Designing a minibinder against an archaeal NifU family protein

Target sequence: MADIDRATILASVGPIQAVLDAHDGEVNVVSTEGGIISISLEGGCTGCSATPTTAMQIYYSLMKLEDVNDVIFLNGELPEYMRAFIDDKLKIEP

Starting binder: SKKEAKKAIDAEIEGIKATFDDMMKVLIKKKLKKGKISPEEEKDVKKDAKKLEKRFLADQKAALQAEYAKMMQ

Predicted structure:
Amino acid sequence: MADIDRATILASVGPIQAVLDAHDGEVNVVSTEGGIISISLEGGCTGCSATPTTAMQIYYSLMKLEDVNDVIFLNGELPEYMRAFIDDKLKIEP
Amino acid sequence: SKKEAKKAIDAEIEGIKATFDDMMKVLIKKKLKKGKISPEEEKDVKKDAKKLEKRFLADQKAALQAEYAKMMQ
Repeated sequence: MADIDRATILASVGPIQAVLDAHDGEVNVVSTEGGIISISLEGGCTGCSATPTTAMQIYYSLMKLEDVNDVIFLNGELPEYMRAFIDDKLKIEP
Repeated sequence: SKKEAKKAIDAEIEGIKATFDDMMKVLIKKKLKKGKISPEEEKDVKKDAKKLEKRFLADQKAALQAEYAKMMQ
């Protein structure tokens, strides 16, 4: 199993980062260890009504990658009930 | 107008639904590939995912309606 390349992760979020730059927002890739990508959305419009949809789009874009096992949003950008569903039904608990 | 706002909101919600559906397909496929859910569990997951989708779309629709109402002020 190959470790996922950080450059590949950054390229995958690039289009979303470009949109967020226009609103003074930032997609921070905090960790890529073990195929678990930790993301933090910072700045600008991160608290606006579009944040849950943006988080879902990032989640989808990264989960399409072969070597990505999960994506974790450190500031709770993905709705808690959606994260809980994924954890309960679609993820093996540690 | 109210009619035009409703039409725009409905169109946005359809796009969000499509992305949600694609995301769920990816998640389920990855978990089946790992052997972490059985075909029987897959049926239950899909049923529950539809309930989750309904809630998410309702929440996003309400947020869009609130934005529209604020813009009319």

Every structure and binding outcome here is a computed prediction, and none is measured.

1. Q: Is it correct that the F20->I + D59->S mutant outperforms the starting design in predicted binding?

A: No, it does far worse. Binder F20 rests against target M56 and M82, and binder D59 hydrogen-bonds to target Y81. The mutant cannot be placed reliably on the target, so its contacts are unknown, and neither swap can be blamed alone.

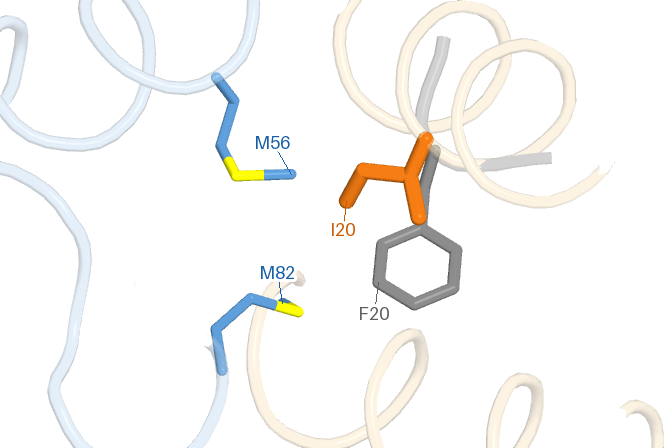
Binder swap F20->I beside target M56 and M82, with the old side chain gray, the new one orange and target residues blue. Throughout, dashed lines are the polar contacts of just the one model drawn; some don't hold up in repeat predictions, and the text doesn't count them.

2. Q: Is predicted binding impaired by I28->F?

A: No, it is preserved. The larger ring sits against target L90, which isoleucine only grazes, while binder Q60 loses its hydrogen bond to the target's S49 backbone. The starting design stays.

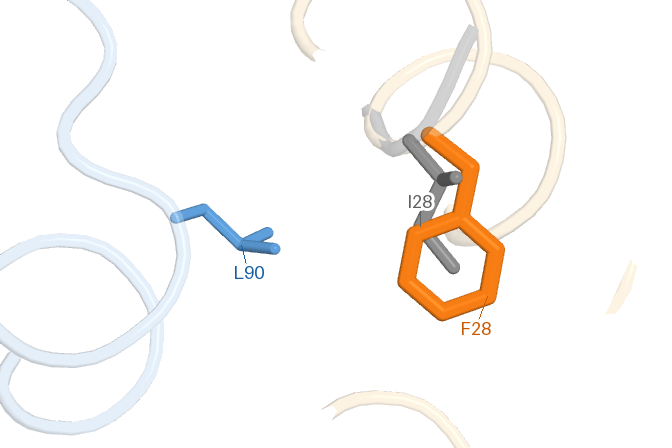
Binder swap I28->F beside target L90.

3. Q: Does F20->S + K31->G raise predicted binding?

A: It doesn't; predicted binding is flat. Serine keeps target M56 but loses M82, and glycine gives up lysine's contacts with target L90 and K91. New packing by binder L27 on target I92 and binder I37 on target L90 may compensate. Neither swap is kept.

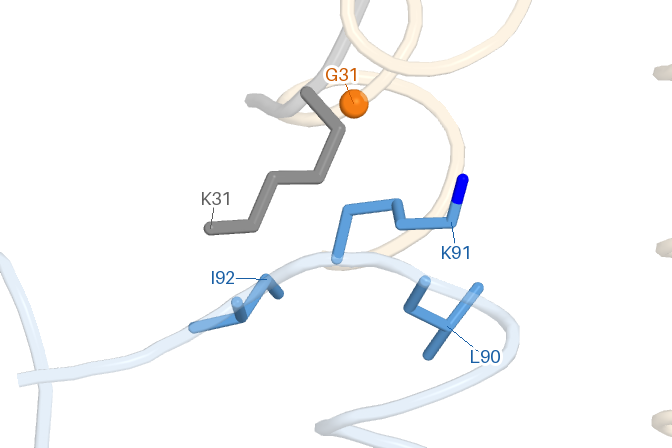
Binder swap K31->G beside target L90, K91 and I92.

4. Q: Is modelled binding preserved, improved or reduced following R55->K?

A: Preserved. Both long, positive side chains lie against target Y81, which suggests that either suits this spot. Elsewhere, hydrogen bonds to the target backbone at L90 and S49 disappear, and binder K34 reaches target I92. The binder keeps R55.

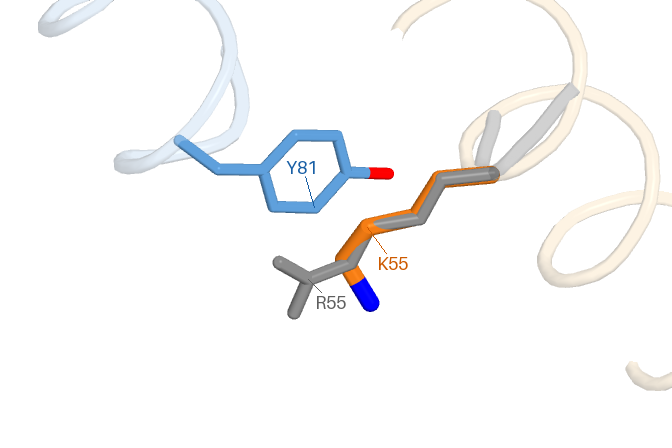
Binder swap R55->K beside target Y81.

5. Q: Is it correct that A63->S beats the starting design in predicted binding?

A: No, the two are on par. Like alanine, serine only brushes target S49, so its hydroxyl appears to add little. A salt bridge forms between binder K33 and target E66, but the swap is not kept.

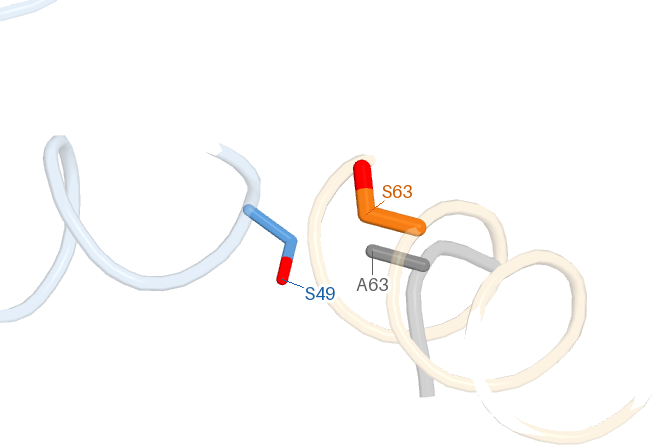
Binder swap A63->S beside target S49.

6. Q: Is computed binding impaired by A5->V + V26->F?

A: Not at all; it is enhanced, and this mutant becomes the best design so far. On the binder's first helix, F26 meets target Y60, M63 and K64, as valine does, and its broader ring may cover that patch more fully. Binder position 5 has no lasting target contact before or after, but neither swap is tested alone.

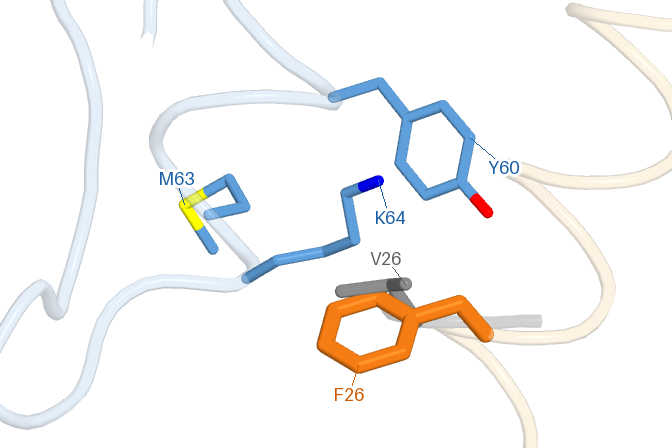
Binder swap V26->F beside target Y60, M63 and K64.

7. Q: Does F56->Y raise predicted binding?

A: It doesn't; it lowers it, and the swap is dropped. F56, on the binder's second helix, nestles among target P52, M56, P79, Y81 and M82. Tyrosine loses target P52, and binder I37 and Q60 also lose contacts. The added hydroxyl probably fits poorly in this largely nonpolar pocket.

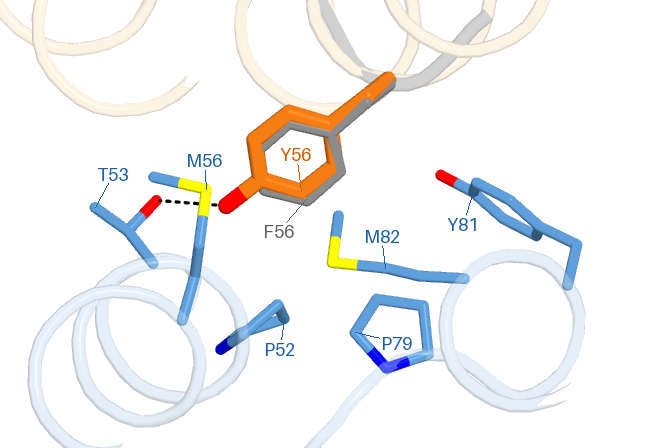
Binder swap F56->Y among target P52, M56, P79, Y81 and M82.

8. Q: Is predicted binding preserved, improved or reduced following I16->D + A63->E?

A: Preserved. Aspartate trades packing against target T53 for a hydrogen bond to it, and glutamate reaches target S49. These small polar target residues seem to accept charged neighbours. Packing along the binder's first helix shifts, and neither swap is kept.

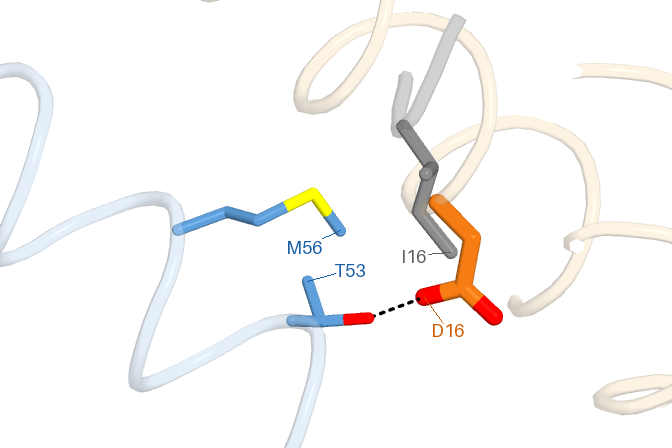
Binder swap I16->D beside target T53 and M56.

9. Q: Is it correct that F56->L outperforms the best design so far in modelled binding?

A: No, it underperforms. Leucine still touches target M56 and M82 but no longer reaches P52, P79 or Y81. Being hydrophobic is apparently not enough, since spanning this pocket seems to take a ring. The binder keeps F56.

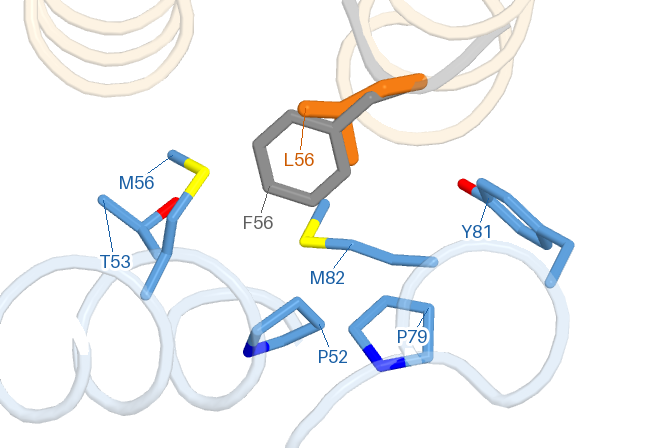
Binder swap F56->L among target P52, M56, P79, Y81 and M82.

10. Q: Is predicted binding impaired by K31->Q?

A: No, it is enhanced, and the swap joins the best design so far. Glutamine retains lysine's packing against target L90 and I92 and its hydrogen bond to the K91 backbone, and adds one to the L90 backbone. A neutral amide can both donate and accept hydrogen bonds, which may suit this exposed stretch of backbone. Binder E41 loses its salt bridge to target K91.

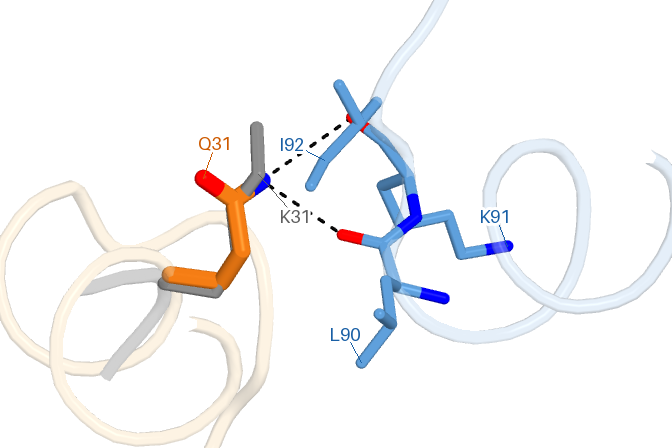
Binder swap K31->Q beside target L90, K91 and I92.

11. Q: Does L27->K + L52->M raise computed binding?

A: It doesn't; it lowers it sharply, and both swaps are dropped. Lysine still meets target Y59, M63 and L90, and methionine still meets target Y81, M82 and F85, so the contacts do not explain the fall. Burying lysine's charge among nonpolar groups is a plausible cost, though methionine may contribute.

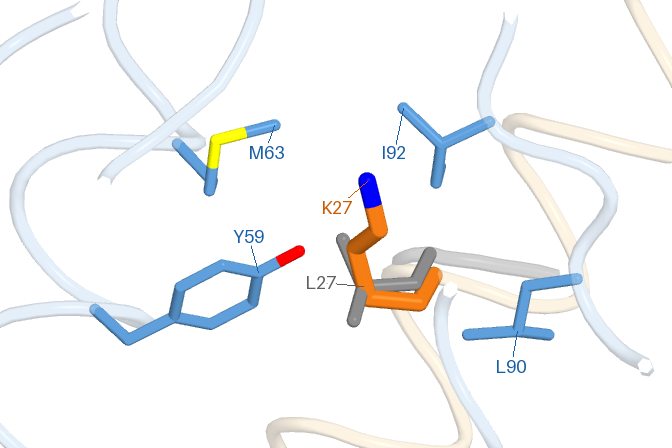
Binder swap L27->K beside target Y59, M63, L90 and I92.

12. Q: Is modelled binding preserved, improved or reduced following K30->Y + D59->M?

A: Preserved. Tyrosine only skims target M63 and V68, giving up lysine's hydrogen bonds to their backbone. Methionine leans on target Y81 where aspartate hydrogen-bonds to it. Those bonds look dispensable, unless the swaps offset each other. Neither is kept.

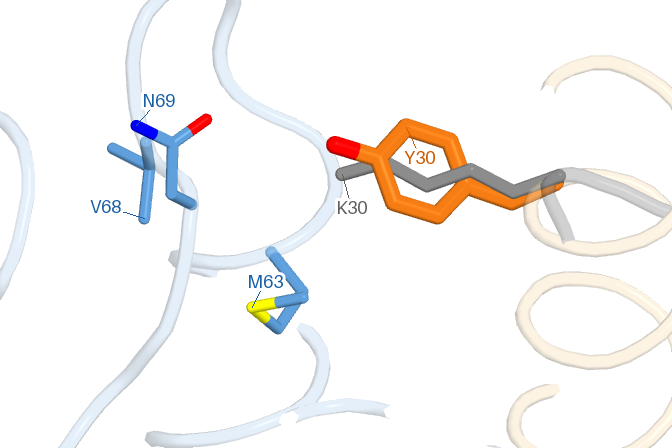
Binder swap K30->Y beside target M63, V68 and N69.

13. Q: Is it correct that M24->D + L27->F surpasses the best design so far in predicted binding?

A: No, it falls far short and is discarded. Binder M24 lies against target F85, and binder L27 against target Y59, M63 and L90, but the mutant has no trustworthy bound arrangement. A charge beside target F85, crowding by the new ring, or both could be responsible.

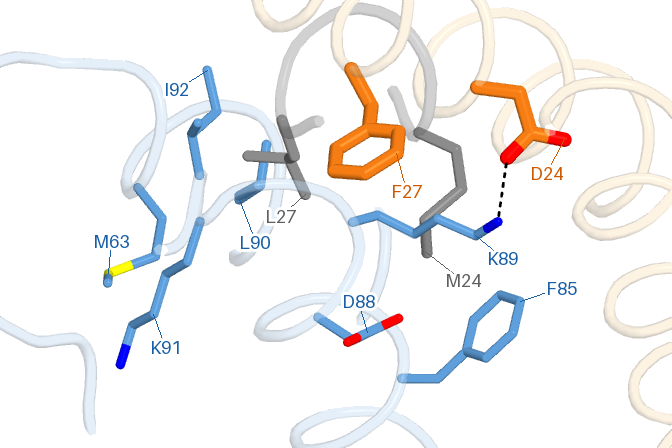
Binder swaps M24->D + L27->F near target M63, F85, K89 and L90.

14. Q: Is computed binding impaired by Q60->E?

A: No, it is preserved. The similarly shaped glutamate stays against target P52 and adds a hydrogen bond to target T53. The cost of drawing its charge out of water may cancel that gain. The binder keeps Q60.

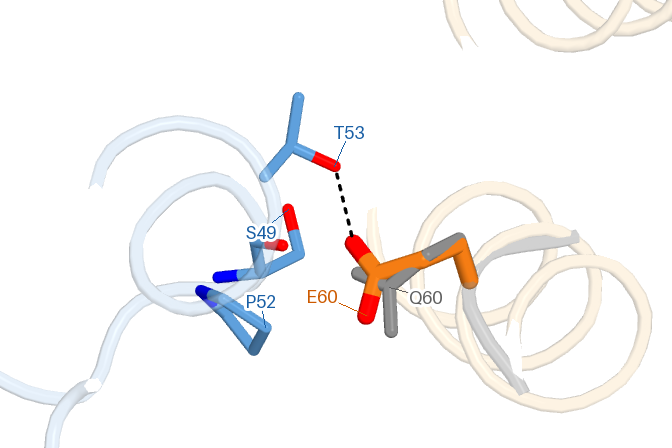
Binder swap Q60->E beside target S49, P52 and T53.

15. Q: Does I16->H raise predicted binding?

A: It doesn't; the prediction is level. Histidine touches target T53 as isoleucine does. Binder F56 and Q60 also reach target T53, while F56 leaves target P79. Binder position 16 again seems tolerant of polar groups, and isoleucine stays.

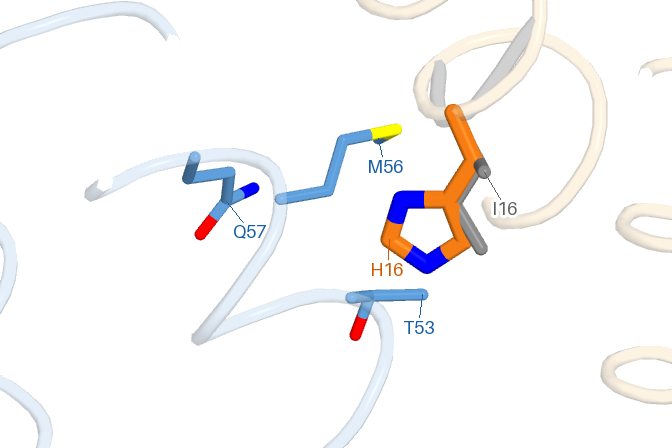
Binder swap I16->H beside target T53, M56 and Q57.

16. Q: Is predicted binding preserved, improved or reduced following E4->A?

A: Preserved. This position lies near the start of the binder's first helix, where neither side chain stays in touch with the target, so removing the charge probably matters little. The swap is not kept.

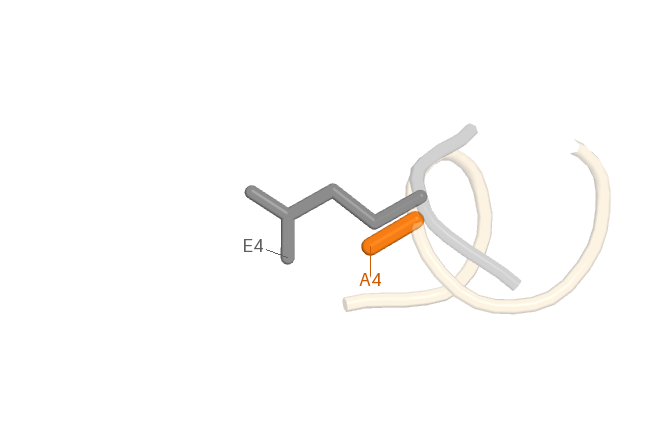
Binder swap E4->A, with no target residue near enough to draw.

17. Q: Is it correct that L27->Y + V45->E outperforms the best design so far in computed binding?

A: No, it does much worse and is dropped. Binder L27 fits among target Y59, M63 and L90, while binder V45 grazes target F85, K89 and L90. The mutant's placement is uncertain, but a bulky polar ring, a new charge, or both may disrupt this mostly hydrophobic region.

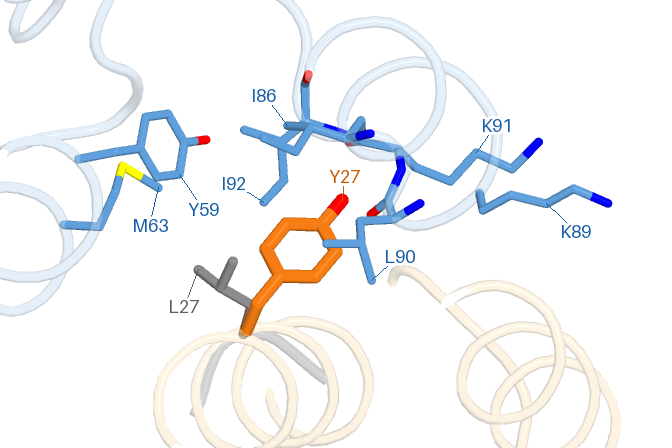
Binder swap L27->Y, laid onto the earlier design's pose, near target Y59, M63, I86 and L90.

18. Q: Is predicted binding impaired by V45->M + F56->R?

A: Yes, severely, and neither swap is kept. Methionine settles against target K89 and L90, but arginine retains only target M82 from the phenylalanine pocket. Binder Q31, I37 and Q60 lose contacts too. The other swaps at binder position 56 make arginine the likelier cause, though it is not tested alone.

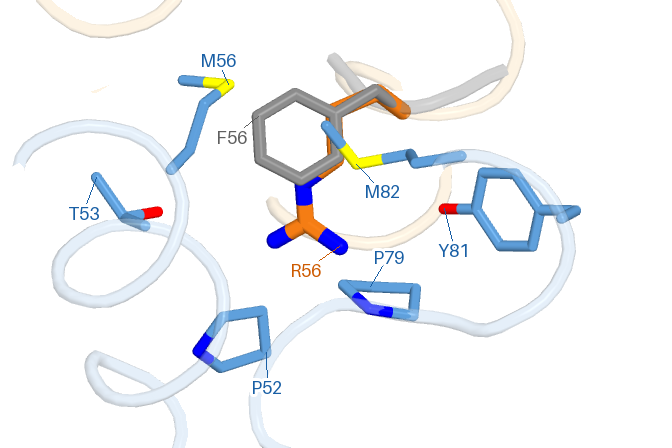
Binder swap F56->R near target P52, M56, P79, Y81 and M82.

The best design overall carries A5->V + V26->F + K31->Q, and its predicted binding is far better than the starting design's.

Final binder: SKKEVKKAIDAEIEGIKATFDDMMKFLIKKQLKKGKISPEEEKDVKKDAKKLEKRFLADQKAALQAEYAKMMQ

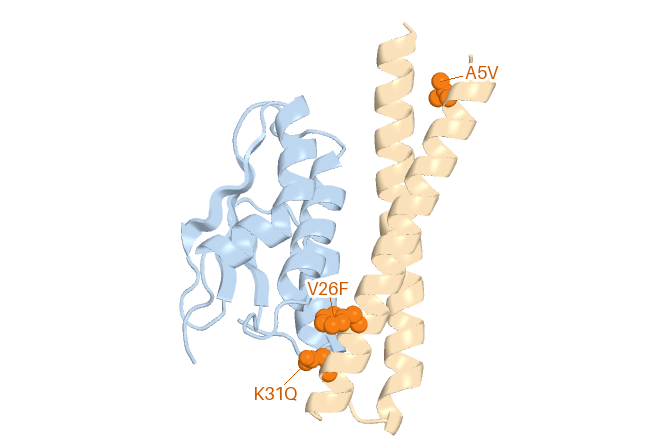
The final complex, with the target pale blue, the binder pale orange and the side chains changed from the start as orange spheres.

The predictions favor a binder with a hydrophobic face spread across two helices. They prefer phenylalanine at binder position 56, spanning target P52, M56, P79, Y81 and M82, and leucine at 27, against target Y59, M63 and L90. Binder F20, M23, M24 and L52 complete that face. They also favor glutamine at binder position 31, hydrogen-bonding to the target's L90 and K91 backbone, and probably phenylalanine at 26, which is introduced only alongside A5->V. Binder positions 4, 16, 55, 60 and 63 accept the swaps tried without predicted gain.

The predictions argue against a smaller, hydroxyl-bearing or charged side chain at binder position 56. They also caution against charge or aromatic bulk at 27 and acidic residues at 24 and 45, although that evidence, like the evidence on charge at 56, comes only from paired swaps.